Stepwise edits to a minibinder against a type 11 methyltransferase domain protein

The target was a methyltransferase type 11 domain-containing protein from Actinomycetota.

Target sequence: MYAMDYPGGAFDVVHAHQVLQHLADPVGALREMRRVCRPGGIVAVRDADFAAMAWYPRSPGMAEWLSVYRRVARSVGGEPDAGRRLVCWAGQAGFSDITATASAWCFATPAERLWWSRTWGDRMVDSAVARHAVAGGHADEATLRRLRDAWYAWAEAEDGWFGIIHGEIVCRAPTP

Starting binder sequence: HDEDEELYEELLEIFKMYSTRSLEALKIVLKALKKYLEALIKSGEKKNKAEKDQVVVKIHLEVIDEVLEEKKEEEQQ

Predicted complex (target, then binder):
Amino acid sequence: MYAMDYPGGAFDVVHAHQVLQHLADPVGALREMRRVCRPGGIVAVRDADFAAMAWYPRSPGMAEWLSVYRRVARSVGGEPDAGRRLVCWAGQAGFSDITATASAWCFATPAERLWWSRTWGDRMVDSAVARHAVAGGHADEATLRRLRDAWYAWAEAEDGWFGIIHGEIVCRAPTP
Amino acid sequence: HDEDEELYEELLEIFKMYSTRSLEALKIVLKALKKYLEALIKSGEKKNKAEKDQVVVKIHLEVIDEVLEEKKEEEQQ
């Protein structure tokens, strides 16, 4: 979202990053954002789309990690694939002037790979995600350790690369 | 709940990637959402979803405050 640090009159802009993917009622939240935005103002939203994650080299373990994480995220009320849903949600919230774009985060340097692998890999063994995955029957503990190790292996690949797309919308609040 | 701590830790790392300006603008939106959700809960409308979302919004606000404080300390060093 660094590239979306606009407009010059920022006070006429309502924006949310990394919010709607975690809400049980993202459409309700968008309606409120529309309401508090001045007529003719801008509502801007950006959220991740986990199903659009991509990486190299090929890793069956990371593919399995992604499947498990997405099931757990949904089981607690979130939408891990929110980025692709933003246009739909904005329409349901009453916006008709919607512009959609996408951008990506990329993790490729040794430091970036280490950070990203700890963000997702370490949480497979001593976290709420891990406990919920086991309790919900999405994975057992041995599987979760293997998923963590898959992340560690990816981080050690000198030619490792990871990309994740975020969906983005810019909506104009209606004028009376 | 354990999910609340997990969300907090995830957001803490993610929001470190955002500028102070972006985080302060987001905070304004989240405060508006917080008041909206409080009103839904008091009215009983969509109470179950509103209570869940109120927790999410509170966590976002707490993380943003922590990240903003960290950025302020780094600027003073």

All structures and effects on binding described here are a model's predictions, presumably reasonable, and none was measured.

The first step changed Val29 to Thr in the binder's second helix, and the variant was expected to surpass the starting design in binding. Valine had rested against target Val14. Threonine kept that contact, added His15 and Met33, and hydrogen-bonded to the backbone of His15. Similar in shape to valine but carrying a hydroxyl, it probably suited the exposed backbone of this target strand. Binder Tyr36 also gained contact with target Gly28. The edit was kept.

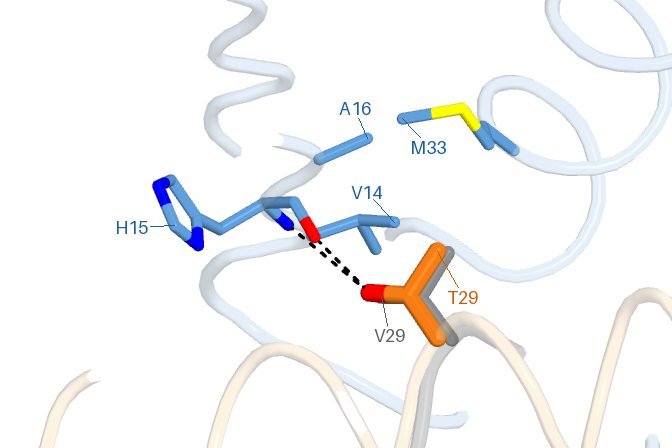
Val29 to Thr, with the old side chain in gray, the new one in orange and target Val14, His15, Ala16 and Met33 in blue. These views use one predicted model apiece and draw its polar contacts as dashes; the description keeps to bonds found in a majority of the models.

Next, Phe15 to Tyr in the binder's first helix sent predicted binding far below that of the best design so far. Phenylalanine had lain against target Gln18. With tyrosine, the binder could not be placed reliably, so its new contacts could not explain the loss. The added hydroxyl may have been hard to accommodate. Phe15 was retained.

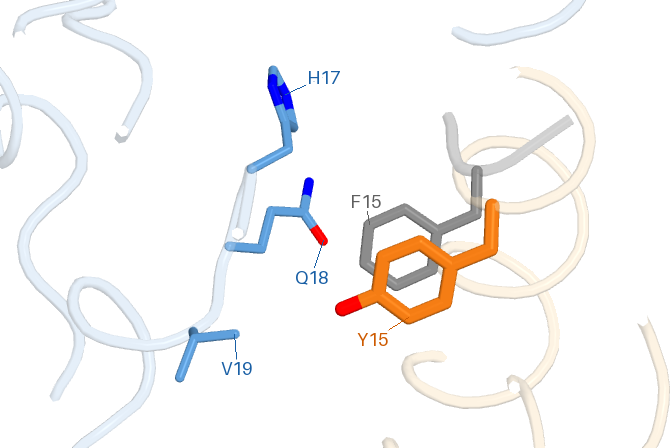
Phe15 to Tyr, shown with target His17, Gln18 and Val19.

Leu26 to Thr, in the second helix, left the binder's modelled hold on the target much tighter. Leucine had touched target Ala16. Threonine did so too and also hydrogen-bonded to the backbone of His17, while binder Tyr18 gained a hydrogen bond to target Arg46. A shorter, branched side chain plausibly fitted better against this strand. The edit was carried forward alongside Thr29.

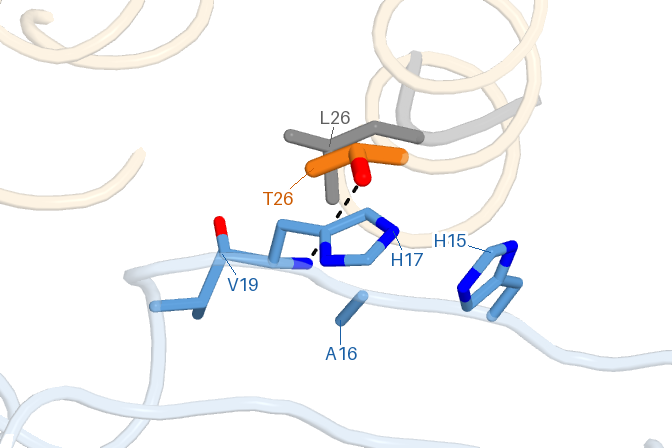
Leu26 to Thr, shown with target His15, Ala16, His17 and Val19.

Bearing Glu10 to Gln, Ser22 to Glu and Ala32 to Ile, the binder was predicted to bind more strongly. In the first helix, Gln10 preserved the glutamate's hydrogen bond to target Tyr69 and its contact with Trp120. In the second, Glu22 settled against target His17, which serine had only grazed, and Ile32 extended alanine's contact with target Tyr6 to Phe11 and Val36. Binder Thr29 also reached target Ala16. Fuller coverage of a nonpolar patch by isoleucine was a plausible contribution, but no edit could be credited alone. All three were kept.

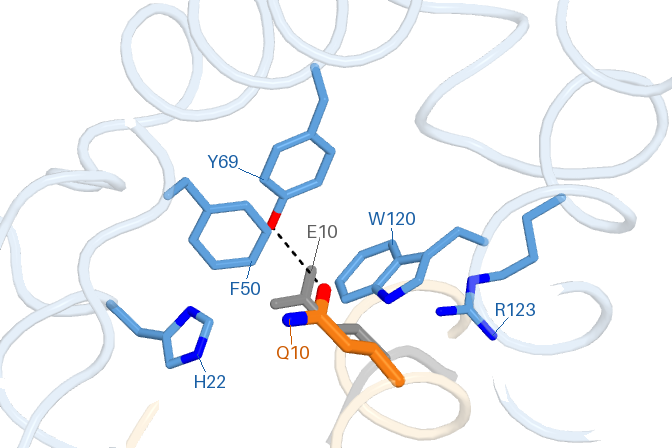
Glu10 to Gln, shown with target His22, Phe50, Tyr69, Trp120 and Arg123.

With Ile14 to Asp in the first helix, computed binding stayed about level with the best design so far. Isoleucine had touched target Gln18, Trp105 and Trp116, whereas aspartate reached only Trp105, and binder Gln10 lost contact with target Trp120. Placing a charge beside aromatic rings at the expense of nonpolar packing would ordinarily be costly, so the contacts did not explain this tolerance. The edit was not kept.

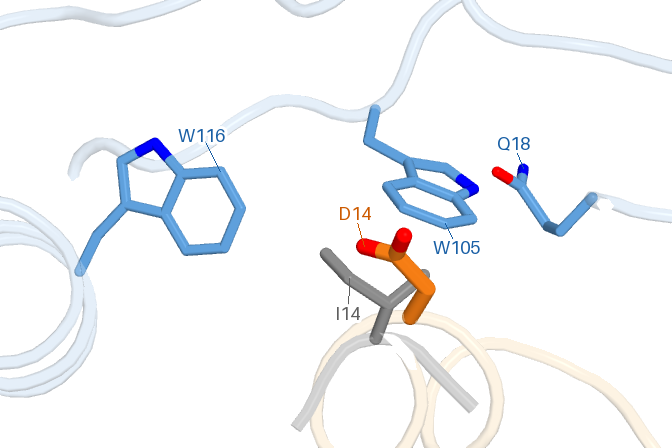
Ile14 to Asp, shown with target Gln18, Trp105 and Trp116.

Given Glu9 to Asp, also in the first helix, the variant was expected to roughly equal the best design so far. Both side chains merely brushed target Arg123. The edit preserved the charge and shortened a residue that apparently contributed little. Glu9 remained.

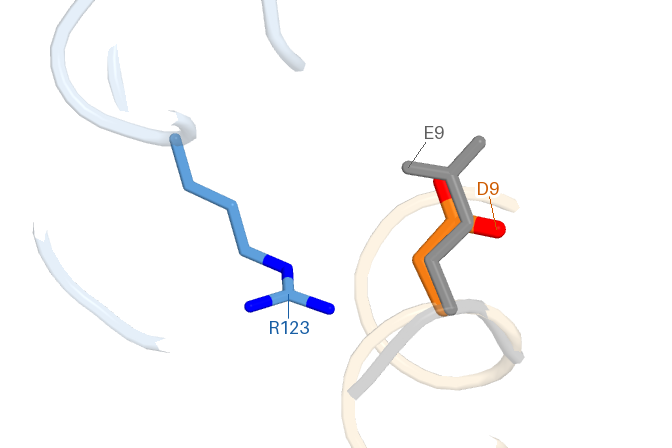
Glu9 to Asp, shown with target Arg123.

The next step combined Ser19 to Thr, Ala39 to Arg and His60 to Met, and predicted binding was essentially flat. Position 19, in a binder loop, had no lasting target contact in either form. In the second helix, where alanine had grazed target Asp5, Arg39 formed salt bridges with Asp5 and Glu32 but came near the target's positively charged Arg35. In the third helix, Met60 kept contact with target Val19 and His22 but lacked histidine's hydrogen bond to the Gln18 backbone. Gains and losses may have offset each other, and none of the edits was kept.

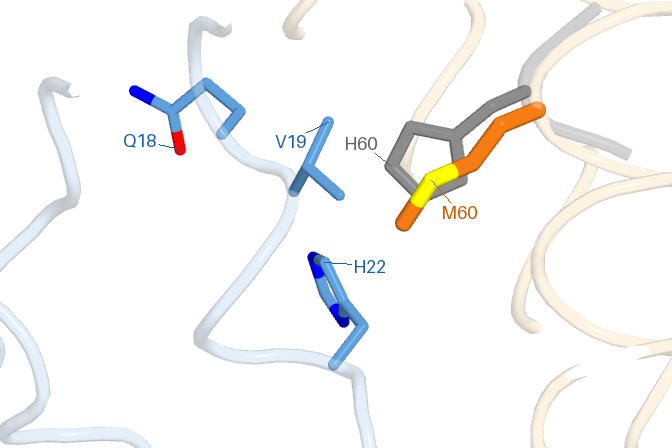
His60 to Met, shown with target Gln18, Val19 and His22.

Leu11 to Ile, Ile32 to Arg and Lys46 to Ala together left the modelled hold far looser. Position 11, in the first helix, touched the target only lightly before and after. Arg32 formed a salt bridge with target Asp12 and still met Val36, but gave up Tyr6 and Phe11, and binder Ile28 and Lys35 also lost contact with that aromatic pair. Ala46, in a loop, lost lysine's salt bridge to target Asp25, along with its proximity to the like-charged Arg31. Disruption of the nonpolar patch was a likely contributor, although the edits were not separated. All were discarded.

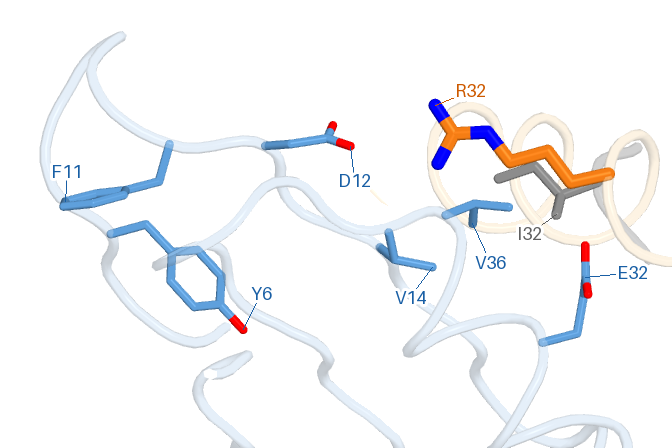
Ile32 to Arg, shown with target Tyr6, Phe11, Asp12, Val14, Glu32 and Val36.

Phe15 to Tyr was then tried on the current best design, and the binder was predicted to bind less strongly. Tyrosine retained the contact with target Gln18 and added a hydrogen bond to the His17 backbone. However, binder His60 lost both its hydrogen bond to the backbone of target Gln18 and its contact with His22. Together with the earlier attempt, this suggested that the hydroxyl disturbed the local fit. Phe15 again stayed.

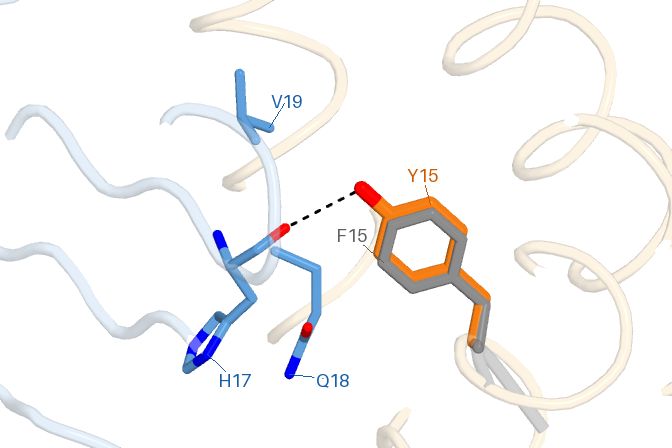
Phe15 to Tyr, shown with target His17, Gln18 and Val19.

With Thr26 to Ser in the second helix, computed binding went down. Serine maintained the hydrogen bond to the backbone of target His17 but no longer touched Ala16. Binder Glu22 lost contact with target His17, and Thr29 shifted its packing from target Ala16 to His15. Threonine's methyl group evidently supplied something that the hydrogen bond alone did not, probably a close fit against Ala16. Thr26 was retained.

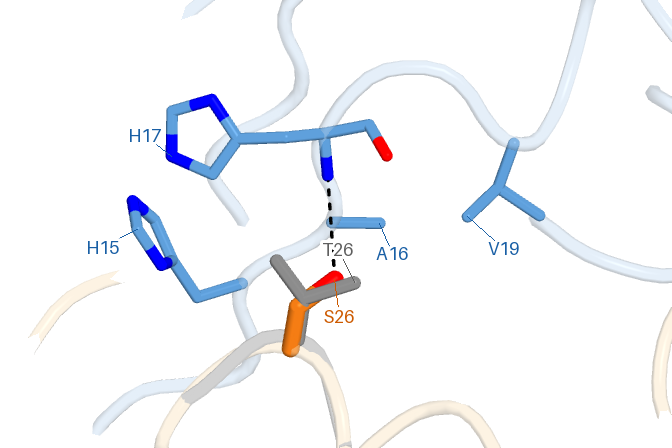
Thr26 to Ser, shown with target His15, Ala16, His17 and Val19.

Given Glu3 to Gly, Glu45 to Ile and Lys49 to Glu, the variant was expected to bind about as well as the best design so far. Gly3, early in the first helix, lost contact with target Val76, while loop position 45 had no stable contact either way. In the third helix, Lys49 had lain against target Ala24 and Asp25; glutamate kept Ala24 but placed a negative charge near Asp25. Binder Lys52 gained a hydrogen bond to the backbone of target Val76, possibly compensating. These edits were not adopted.

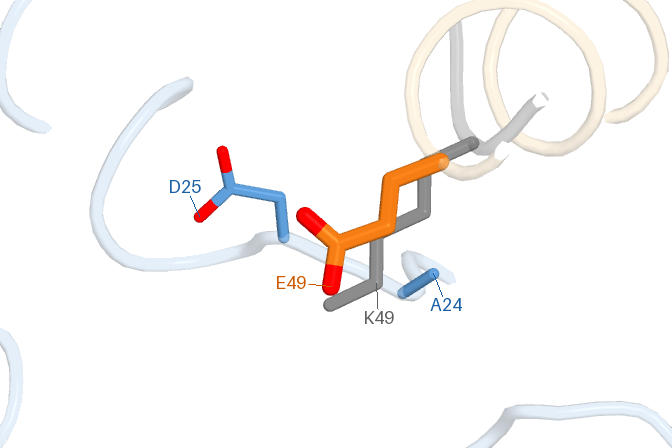
Lys49 to Glu, shown with target Ala24 and Asp25.

Glu13 to Thr, in the first helix, produced little change in predicted binding. Glutamate had both touched target Trp115 and hydrogen-bonded to it. Threonine lost the bond but contacted Trp115 and Thr119, which may have been a fair exchange. Glu13 was left in place.

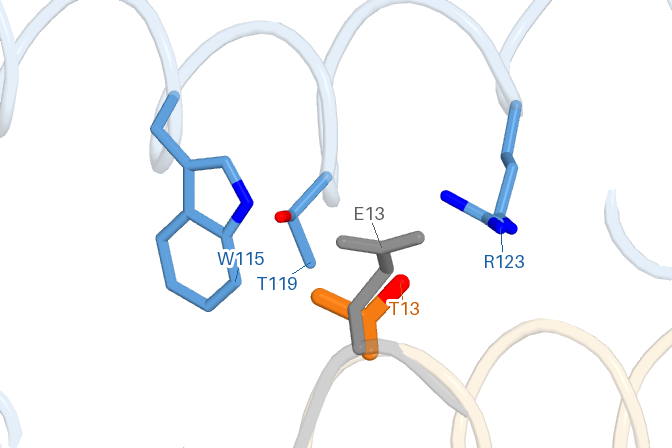
Glu13 to Thr, shown with target Trp115, Thr119 and Arg123.

Lys52 to His, in the third helix, left the modelled hold much as it was. Lysine had made no persistent contact in the best design so far. Histidine lay against target Ala24 and Gly77 and hydrogen-bonded to the Val76 backbone. The contacts did not reveal why these additions brought no benefit, and the edit was not kept.

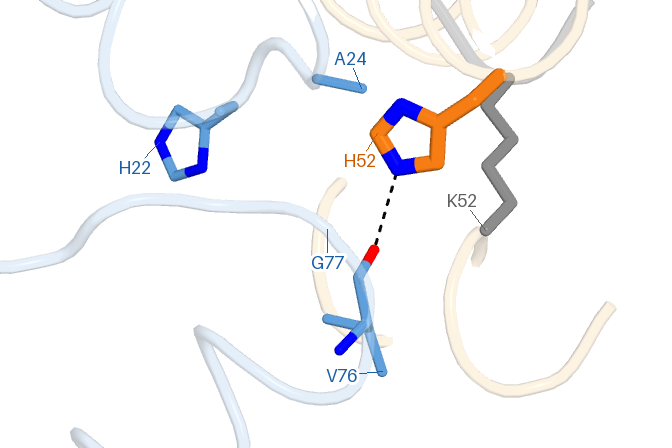
Lys52 to His, shown with target His22, Ala24, Val76 and Gly77.

Bearing Glu13 to Ala, the binder was predicted to bind with about the same strength. Like threonine at this first-helix position, alanine touched target Trp115 and Thr119 without glutamate's hydrogen bond to Trp115. The two results implied that the bond was dispensable and that a small side chain sufficed. Glu13 remained.

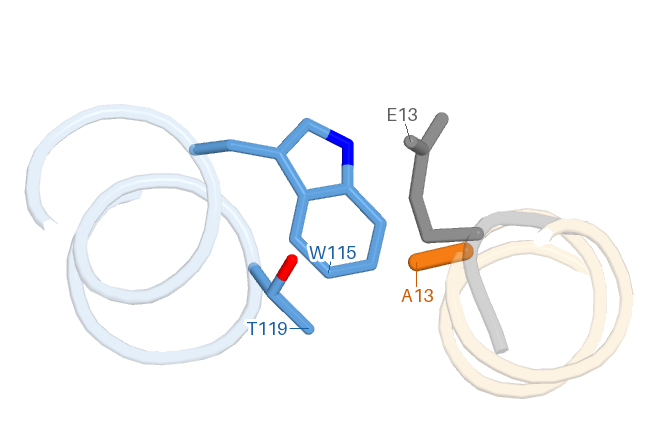
Glu13 to Ala, shown with target Trp115 and Thr119.

With Thr26 to Val in the second helix, computed binding held roughly steady. Valine rested against target Ala16 and His17 but could not form the backbone hydrogen bond. Binder Glu22 and Thr29 showed the same contact changes as with serine, so those changes alone were unlikely to explain the serine result. Since valine matched threonine, while leucine and serine fared worse, a compact shape branched at the beta carbon seemed to matter more than the hydroxyl. Thr26 stayed.

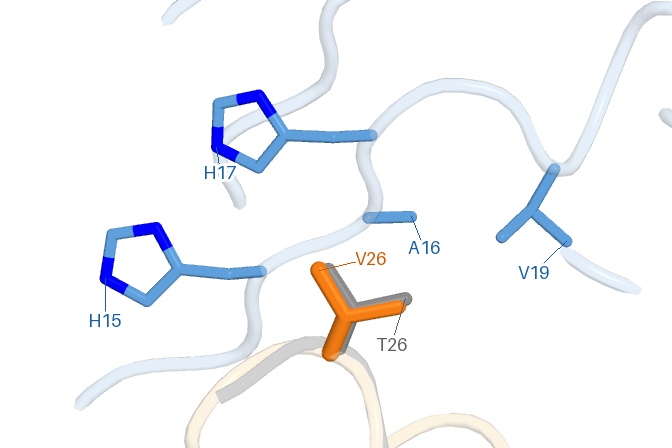
Thr26 to Val, shown with target His15, Ala16, His17 and Val19.

Given Lys35 to Arg in the second helix, the variant was expected to bind about as well as the best design so far. Lysine had lain against target Tyr6, and arginine contacted both Tyr6 and Met4. Either long, positively charged side chain apparently served here. The edit was not kept.

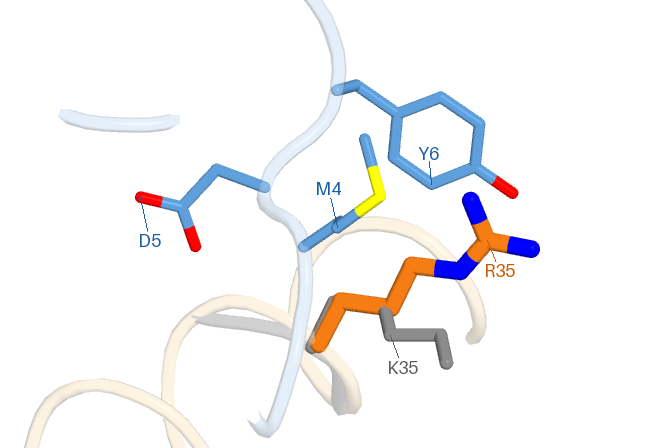
Lys35 to Arg, shown with target Met4, Asp5 and Tyr6.

The best design overall came from the fourth step and carried Glu10 to Gln, Ser22 to Glu, Leu26 to Thr, Val29 to Thr and Ala32 to Ile. It was predicted to bind far better than the starting design, with a confidently modelled interface.

Final binder sequence: HDEDEELYEQLLEIFKMYSTRELEATKITLKILKKYLEALIKSGEKKNKAEKDQVVVKIHLEVIDEVLEEKKEEEQQ

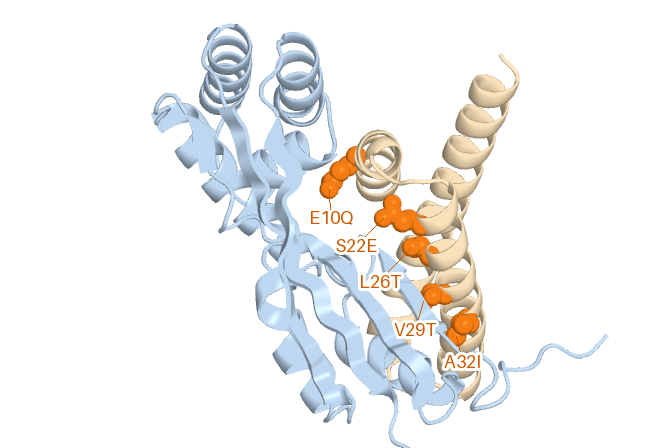
The final complex, with the target in pale blue, the binder in pale orange and side chains that differ from the start as orange spheres.

Overall, the predictions favored a close fit between the binder's second helix and the target strand from Val14 to His17. Binder position 26 called for a small beta-branched residue, threonine or valine, and position 29 did better with threonine, which bonded to the strand's backbone. Isoleucine at 32 covered target Tyr6, Phe11 and Val36, although its benefit, like those of Gln10 and Glu22, was seen only in combination. Phenylalanine was preferred at 15, against target Gln18. Binder Met17 and Tyr18 near target Trp105, and Asp53 and Val56 along target His22 to Asp25, also formed part of the interface but were never varied.

The predictions argued against tyrosine at 15, leucine or serine at 26 and, less certainly, arginine at 32. They tolerated the substitutions tried at binder positions 9, 13, 14, 35 and 52, and extra hydrogen bonds or salt bridges did not by themselves ensure a gain. What they favored most clearly was compact, branched side chains seated against the target strand.